Nanobody variants against the heme-degrading monooxygenase IsdI

Target, IsdI from Exiguobacterium: MWIVMNKLDVEKGKVEAVKSRFETTKGIESMDGFIRMQVLTDTSDETKDQVVIMTTWRDAASFENWRDSGAYKHAHKKRDDGTSDVKPIVLGNTVSQYEVAIEHGASTNHV

Starting nanobody, numbered sequentially along the chain: EVQLVESGGGLVQPGGSLTLSCAASGSIFHFFIMAWYRQAPGKKRELVAGIALYGFTYYMDSVKGRFTISRDNAKNSVYLQMNSLRAEDTAVYYCTAREPHTPNRPGREYWGQGTLVTVSS

In silico complex, binder last:
Amino acid sequence: MWIVMNKLDVEKGKVEAVKSRFETTKGIESMDGFIRMQVLTDTSDETKDQVVIMTTWRDAASFENWRDSGAYKHAHKKRDDGTSDVKPIVLGNTVSQYEVAIEHGASTNHV
Amino acid sequence: EVQLVESGGGLVQPGGSLTLSCAASGSIFHFFIMAWYRQAPGKKRELVAGIALYGFTYYMDSVKGRFTISRDNAKNSVYLQMNSLRAEDTAVYYCTAREPHTPNRPGREYWGQGTLVTVSS
């Protein structure tokens, strides 16, 4: 199982504008080996916000097929909330990848 | 390494339209941030439009509602649709690409050589 974290550095106070883009998904949910997407937010730093797009895949090859595909071919939509019309609100991004080595689930018998 | 080549510039009348294309010679996958800059003679280079991850777009105020940026990762290409062109849009237009950072290294930034757009009566 393969996890990819795309950590977006976001202008302070703009997390909702970024997060709202992920209210619906187009195409990724249909990709072979896609398991889930989770959108994480962190507003604890006084100077910037963070949004982490965490995707879980069967294996690294499944992620690479999506990464290299044309699944995201077009501008997603017109400017939707005005933030894209003034300045970039995503200041940068860092991509990290992990193999899931150990996983524990919730249990009624052992927890 | 990524090399970027712009095309589609030319002479156009005020109110006209052009589509600029930017072809990449290496893979630009959708974690790349793509942008268009322009530079008029005697002016500073300015950010015109950008398309970030997951379809985030941004535009400078003077082109808002007239220009549309898009990308087609399958064709390794980025486009700038320019409508309702004005004399003030006359400039050399540059395509840029920024790859994502990793925890161990900053992402690289790439620039094209530019394409000339002239808007005149």
């Amino acid at each position: 199982m393969w996890i990819v974290m795309n950590k977006l550095d976001v202008e302070k106070g703009k997390v909702e504008a970024v997060k709202s883009r992920f209210e619906t998904t187009k195409g990724i949910e249909s990709m072979d080996g896609f398991i889930r997407m989770q959108v994480l937010t962190d507003t604890s730093d006084e100077t910037k916000d963070q949004v982490v797009i965490m995707t879980t895949w069967r294996d690294a090859a499944s992620f690479e097929n999506w990464r290299d595909s044309g699944a995201y071919k077009h501008a997603h939509k017109k400017r939707d909330d005005g933030t894209s019309d003034v300045k970039p609100i995503v200041l940068g991004n860092t991509v990290s990848q992990y193999e899931v080595a150990i996983e524990h689930g919730a249990s009624t018998n052992h927890v | 390494e990524v090399q970027l080549v712009e095309s589609g510039g030319g002479l156009v009348q005020p109110g006209g339209s052009l589509t600029l294309s930017c072809a990449a010679s290496g893979s630009i996958f959708h974690f790349f941030i793509m942008a268009w800059y322009r530079q008029a003679p005697g002016k500073k280079r300015e950010l015109v439009a950008g398309i970030a991850l997951y379809g985030f777009t941004y535009y400078m105020d003077s082109v808002k509602g007239r220009f549309t940026i898009s990308r087609d990762n399958a064709k390794n290409s980025v486009y700038l649709q320019m409508n309702s062109l004005r004399a003030e849009d006359t400039a050399v237009y540059y395509c840029t690409a920024r790859e994502p950072h990793t925890p161990n290294r900053p992402g690289r930034e790439y620039w094209g050589q530019g394409t000339l757009v002239t808007v005149s009566s």

All structures and changes in binding described here were predicted by computation rather than measured.

Variant 1. The swaps T57H and Y59E, both in CDR2, together gave a predicted loss against the starting design. The binder's Thr57 had only grazed target Ser84, and Tyr59 had lain at the edge of target Ser84, Asp85 and Val86. The variant could not be placed reliably on the target, and such light contacts do not explain why. The starting design remained the current lead.

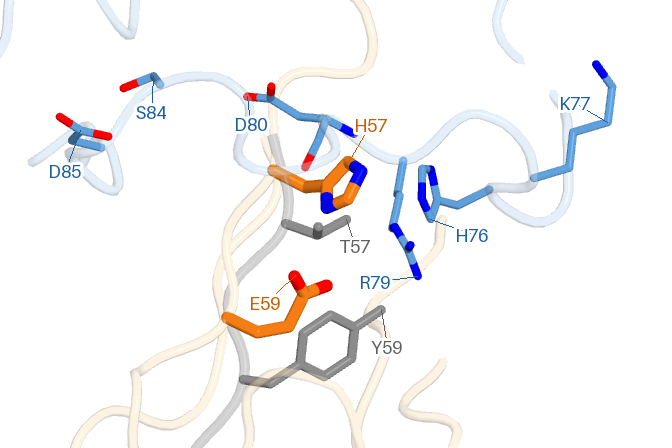
T57H and Y59E with target Arg79, Asp80, Ser84 and Asp85, showing old side chains in gray, new ones in orange and target residues in blue. Dashes in these pictures mark polar contacts in a single prediction; the text follows the consensus of the predictions, so the two can differ.

Variant 2. L53F, in CDR2, was superior by the score. The binder's leucine had rested against target Asn93, and phenylalanine kept that contact while also reaching target Leu8. In CDR3, Pro103 picked up a contact with target Ser96. The larger ring probably filled hydrophobic space that leucine had left open, and this variant became the current lead.

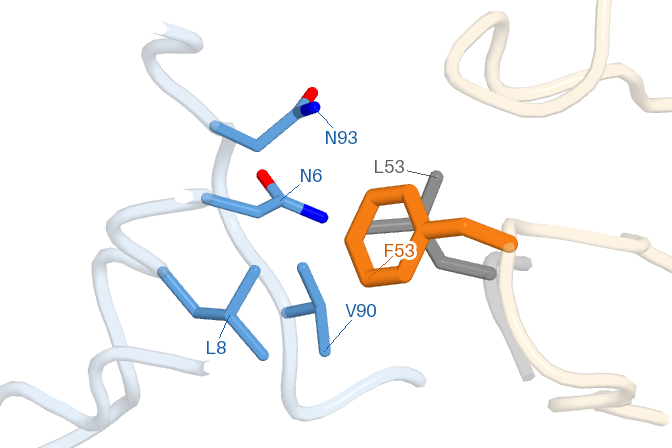
L53F with target Asn6, Leu8, Val90 and Asn93.

Variant 3. Pairing Y58R in CDR2 with P103G in CDR3 produced a large predicted loss. Tyr58 had lain against target Lys87 and Pro88, and Pro103 against target Ser96, but the variant had no dependable binding geometry. Arginine may have been repelled by the lysine, and glycine may have loosened CDR3, though the two effects could not be separated.

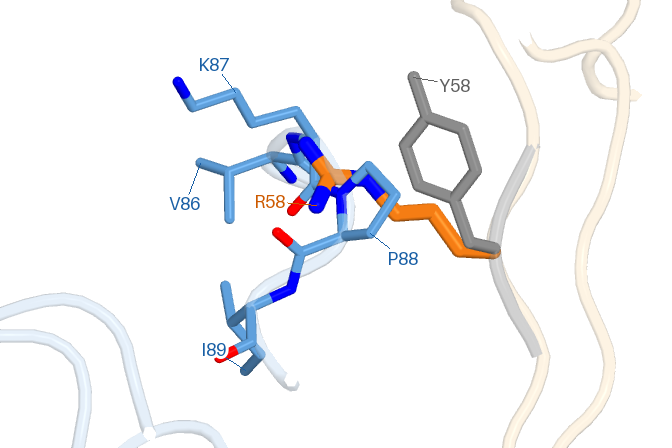
Y58R laid onto the earlier design's pose, with target Val86, Lys87, Pro88 and Ile89.

Variant 4. H30P, in CDR1, was disfavored by the calculation. His30 had touched target Trp66 and Arg67 and made a backbone-to-backbone hydrogen bond with the latter. Proline still touched Arg67 and added packing and a backbone hydrogen bond with target Tyr72, but gave up Trp66 and the bond to Arg67. The binder also shifted, gaining some contacts and losing others, so the cause was uncertain, although losing the histidine ring against Trp66 may have contributed.

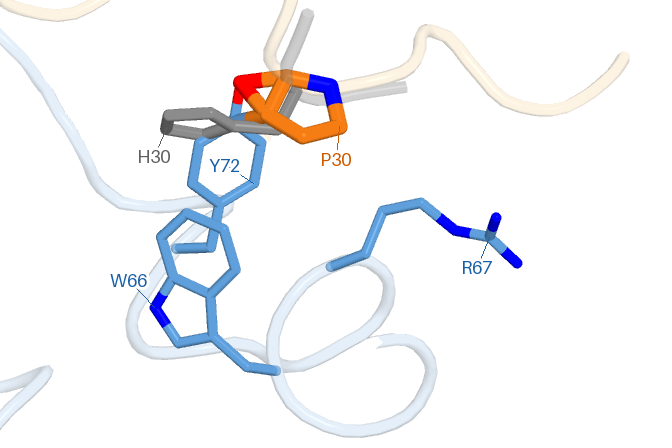
H30P with target Trp66, Arg67 and Tyr72.

Variant 5. The CDR3 swap P100F was far inferior by the score. Pro100 had sat against target Val95, just before the binder's His101, whose backbone paired with the target strand at Asn93 and Val95. No reliable placement emerged with phenylalanine. The compact, rigid proline probably held the loop in shape for that pairing.

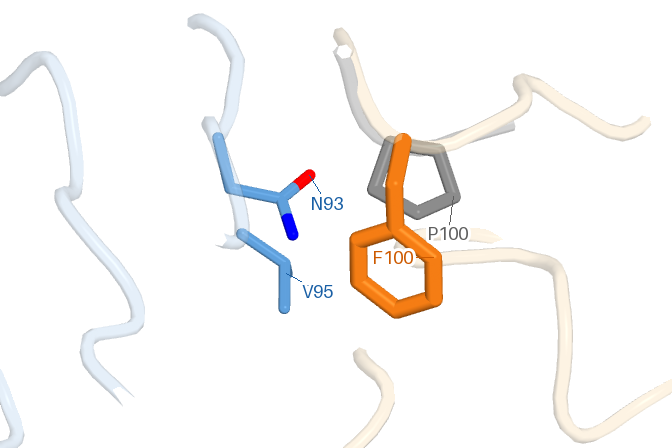
P100F laid onto the earlier design's pose, with target Asn93 and Val95.

Variant 6. With F29Y in CDR1, predicted binding was essentially unchanged. Both rings leaned on target Arg67, and the added hydroxyl found no partner. The binder's His30 gained a contact with target Tyr72 to no evident benefit, and the swap was not kept.

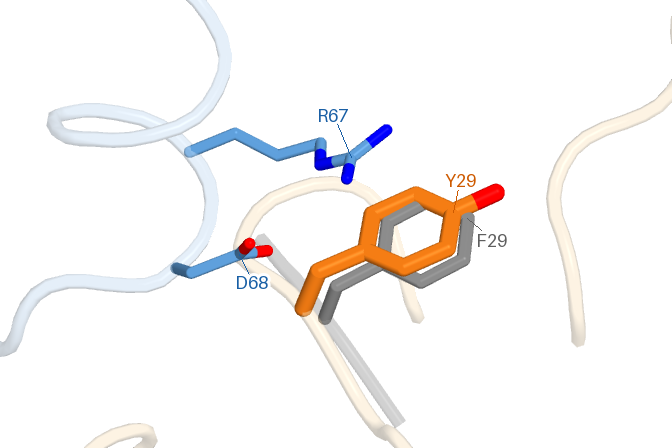
F29Y with target Arg67 and Asp68.

Variant 7. I51L, in CDR2, came out about level with the current lead. Neither side chain made a lasting contact with the target, which fits an indifferent exchange between similar hydrophobic residues. The contact between binder His30 and target Tyr72 appeared here too. Ile51 was retained.

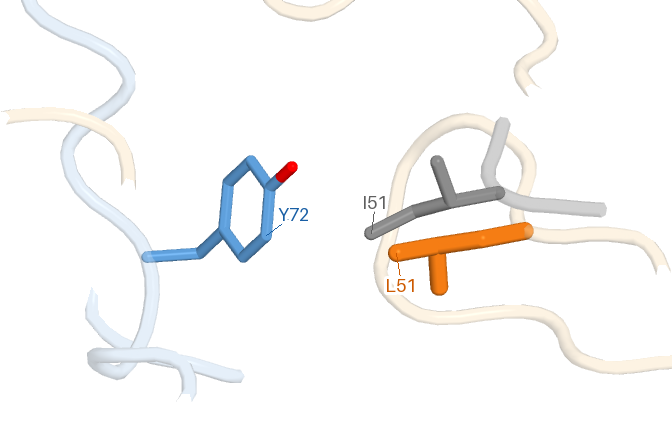
I51L with target Tyr72.

Variant 8. P100M, in CDR3, brought a large predicted loss. The swap removed the proline that had rested on target Val95, and the variant could not be positioned with confidence. Since flexible methionine fared as poorly as aromatic phenylalanine, the position seemed to need proline's small size or its restraint on the backbone.

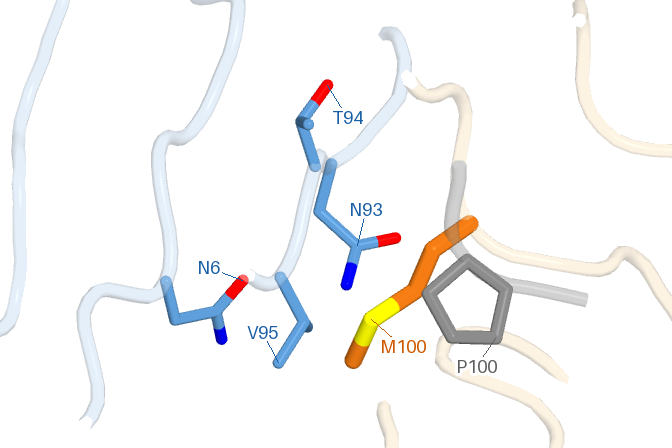
P100M laid onto the earlier design's pose, with target Asn6, Asn93, Thr94 and Val95.

Variant 9. I28N in CDR1 and G55D in CDR2 were together favored by the calculation. Neither original residue had engaged the target consistently. Asn28 now lay against target Arg67 and hydrogen-bonded to target Asp68, while Asp55 made a backbone hydrogen bond to target Arg21. As the binder shifted, Phe53 traded target Asn93 for Phe22, Pro100 reached Asn93, and Tyr54 left target Ile53 and Trp66. The new polar contacts plausibly helped, but neither swap could be credited alone. Both joined L53F in the current lead.

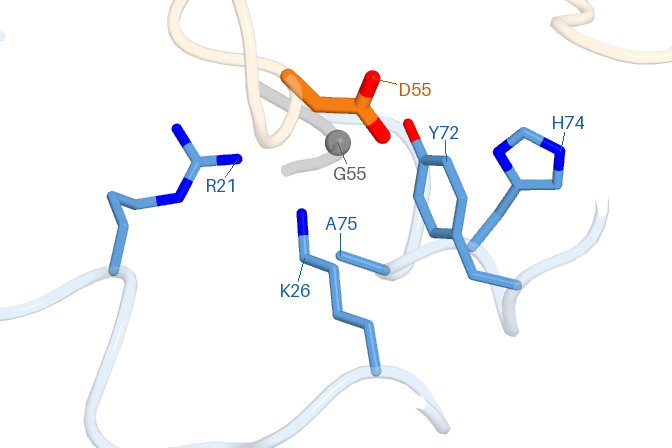
G55D with target Arg21, Lys26, Tyr72 and His74.

Variant 10. The combination of F31S in CDR1 and A52I in CDR2 was strongly disfavored. Phe31 had nestled among target Asn6, Phe63 and Val95, with a backbone hydrogen bond to target Asn93, whereas Ala52 had no regular partner. The variant yielded no trustworthy complex. Serine probably left the ring's space empty, although crowding by isoleucine could also have played a part.

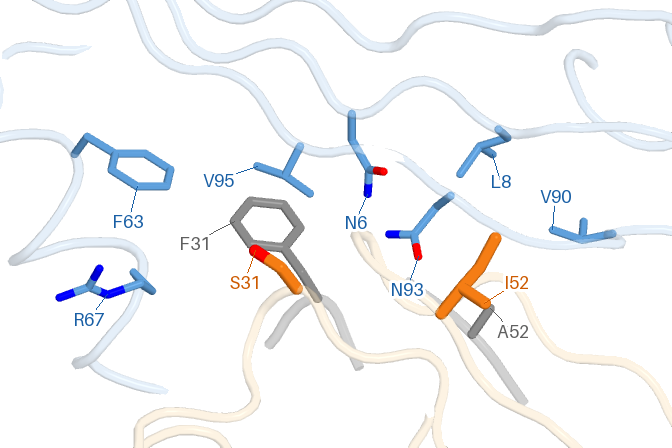
F31S and A52I with target Asn6, Phe63, Val90, Asn93 and Val95.

Variant 11. H30P, made this time in CDR1 of the new lead, was inferior by the score. Histidine had touched target Trp66, Arg67 and Tyr72, and proline kept only Arg67. Nearby, binder Asn28 exchanged its packing against Arg67 and its bond to target Asp68 for a hydrogen bond to Arg67, and binder Phe53 lost target Phe22. Position 30 lost Trp66 in both proline variants, suggesting that this contact mattered.

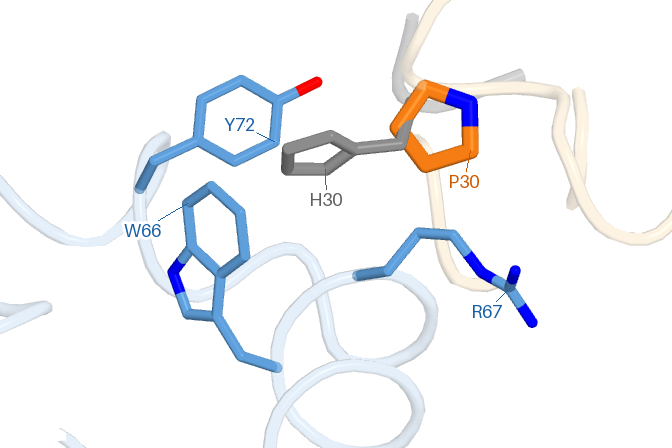
H30P with target Trp66, Arg67 and Tyr72.

Variant 12. Y54W, in CDR2, gave a large predicted gain. Tyrosine had touched target Phe22 and Lys26, and tryptophan kept both while extending to target Arg21, Thr25, Met37 and Tyr72. It also hydrogen-bonded to the backbone of Arg21, and through its own backbone to Lys26 and Tyr72, while binder Asp55 settled against Tyr72. The broad indole, with its NH donor, appeared well suited to this partly hydrophobic, partly polar surface. The swap was carried into the current lead.

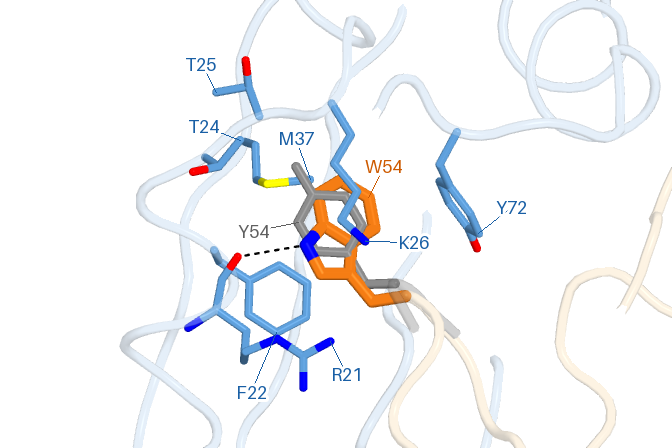
Y54W with target Arg21, Phe22, Thr25, Lys26, Met37 and Tyr72.

Variant 13. The CDR2 swap D55E made no appreciable difference to the score. Glutamate preserved the backbone hydrogen bond to target Arg21 and the contact with target Tyr72, and added a salt bridge to target Lys26. Binder Ala52, however, lost its contact with target Val90. That loss, or the cost of stripping water from the charges, may have offset the bridge. Asp55 stayed.

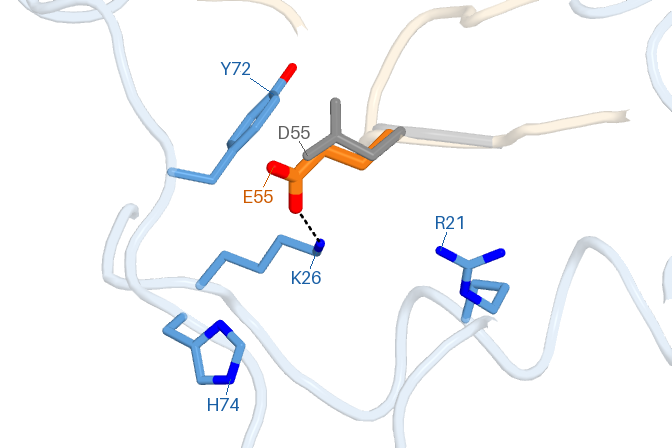
D55E with target Arg21, Lys26, Tyr72 and His74.

Variant 14. F53N, in CDR2, was far inferior to the current lead by the score. By this stage the binder's Phe53 sat among target Asn6, Phe22, Ile53 and Trp66, and asparagine replaced that packing with a hydrogen bond to Asn6. The neighboring Trp54 also rearranged, reaching target Ile28 and Trp66 but losing its packing against target Arg21 and its backbone bond to target Lys26. A small polar group was apparently a poor substitute for a ring in this mostly hydrophobic pocket.

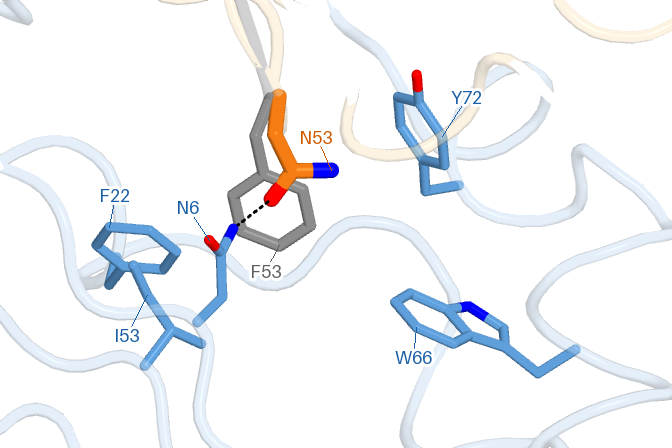
F53N with target Asn6, Phe22, Ile53 and Trp66.

Variant 15. F31L, in CDR1, led to a large predicted loss. Leucine touched target Arg67 and no longer made phenylalanine's contacts with target Asn6, Phe63 and Val95 or its backbone bond to Asn93. Binder Asp55, Phe56 and Pro100 also lost contacts, which new ones at Asn28 and Ile33 did not make up for. This single swap suggested that hydrophobicity was not enough at position 31, and that the ring's size and flatness mattered.

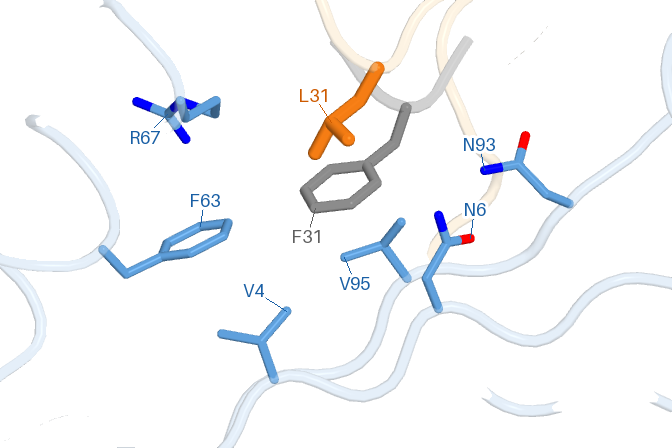
F31L with target Asn6, Phe63, Arg67, Asn93 and Val95.

Variant 16. F31I in CDR1, combined with Y58L in CDR2, was heavily disfavored by the calculation. The swaps removed one ring from target Asn6, Phe63 and Val95 and another from target Lys87 and Pro88, and no convincing placement remained. Given the result for F31L, the change at position 31 may have been sufficient, but the share due to Y58L was unknown.

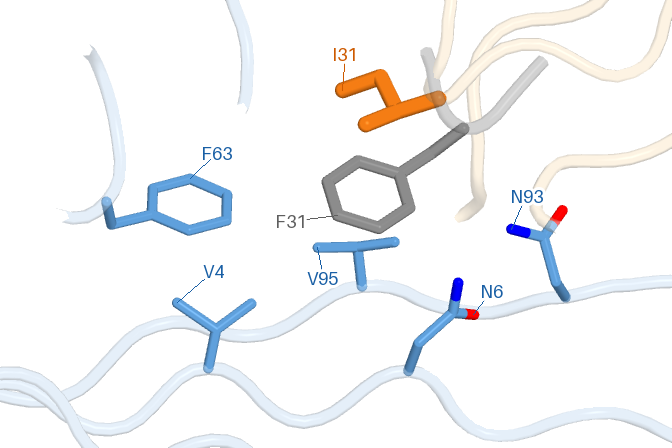
F31I with target Val4, Asn6, Phe63 and Val95.

Variant 17. F31Y, in CDR1, scored on a par with the current lead. Tyrosine reproduced the packing against target Asn6, Phe63 and Val95 and the backbone hydrogen bond to target Asn93. This supported the inference that the site wanted an aromatic ring. The hydroxyl added nothing evident, so Phe31 was kept.

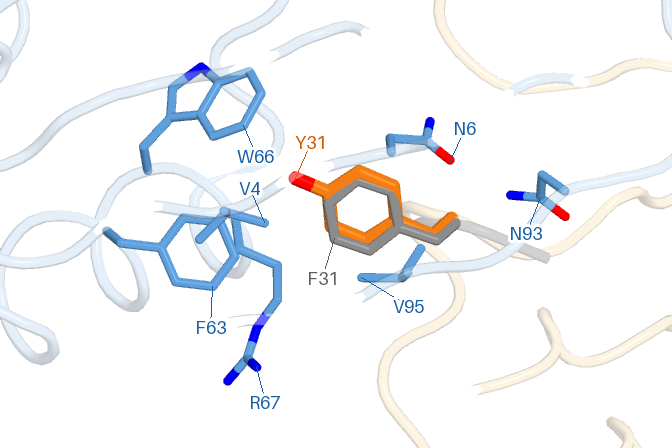
F31Y with target Asn6, Phe63, Trp66, Asn93 and Val95.

Variant 18. Two CDR2 swaps, D55S and Y58R, resulted in a predicted loss. Serine only brushed target Arg21 and Lys26, without aspartate's backbone bond to Arg21 or its contact with target Tyr72. Arginine skimmed target Pro88 and Leu91, whereas tyrosine had lain against Lys87 and Pro88. Binder Phe56 gained a contact with Pro88, but both edited positions had loosened, and either could have been responsible.

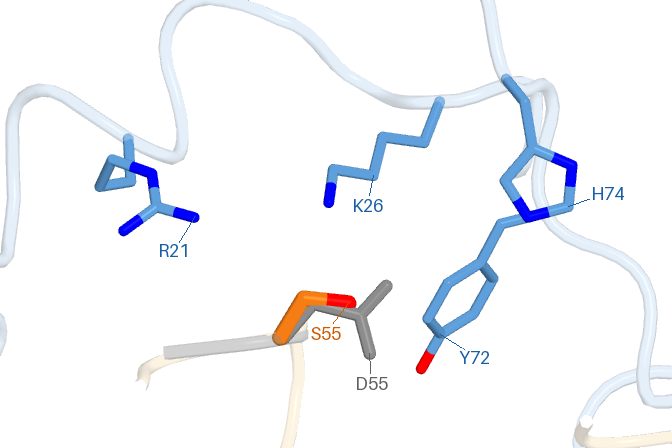
D55S with target Arg21, Lys26, Tyr72 and His74.

Variant 19. T57N, in CDR2, left the prediction about where it was. Threonine had made only glancing contact with target Asp85, and asparagine found no consistent partner, as might be expected at the rim of the interface. Binder Ala52 lost target Val90 at no clear cost. The swap was not adopted.

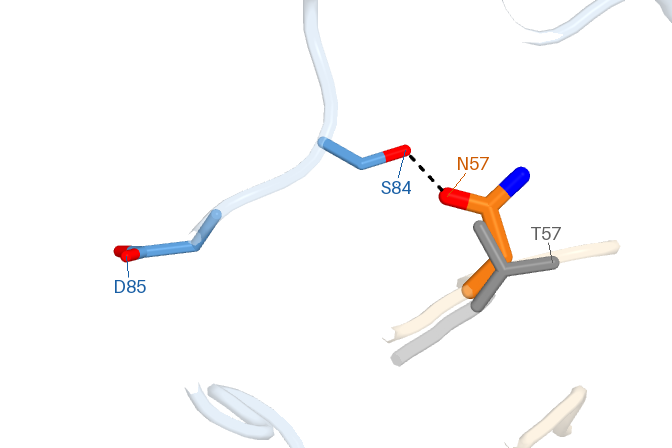
T57N with target Ser84 and Asp85.

The best design overall was variant 12, which carried I28N, L53F, Y54W and G55D. It was far superior to the starting design by the score, and its interface was predicted with confidence.

Final sequence: EVQLVESGGGLVQPGGSLTLSCAASGSNFHFFIMAWYRQAPGKKRELVAGIAFWDFTYYMDSVKGRFTISRDNAKNSVYLQMNSLRAEDTAVYYCTAREPHTPNRPGREYWGQGTLVTVSS

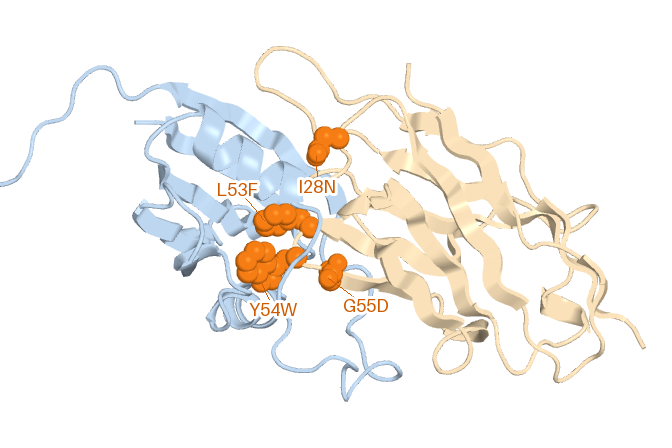
The whole final complex, with the target in pale blue, the binder in pale orange and the side chains that differ from the start as orange spheres.

Against this target, the predictions favored a binder built around aromatic side chains in CDR1 and CDR2. Position 31 needed phenylalanine or tyrosine against target Asn6, Phe63 and Val95. Position 53 did best with phenylalanine, which ended up among target Phe22, Ile53 and Trp66. At position 54, tryptophan combined broad packing with hydrogen bonds around target Arg21, Lys26 and Tyr72. Binder Phe56 and Tyr58 extended this surface toward target Val18 and the loop from Lys87 to Val90, though Phe56 was never swapped and Tyr58 never alone.

Around that core, the calculation preferred histidine at position 30, against target Trp66, and proline at position 100, beside the backbone pairing of His101 with the target strand. It also favored the polar residues Asn28 and Asp55, introduced as a pair, with glutamate serving about equally at 55. Conservative swaps at positions 29, 51 and 57 made little difference. The changes to avoid, by these predictions, were a non-aromatic residue at 31, a small polar one at 53, proline at 30 and a bulky replacement for Pro100. Replacing Tyr58 also called for caution, since every pair of swaps that did so brought a predicted loss.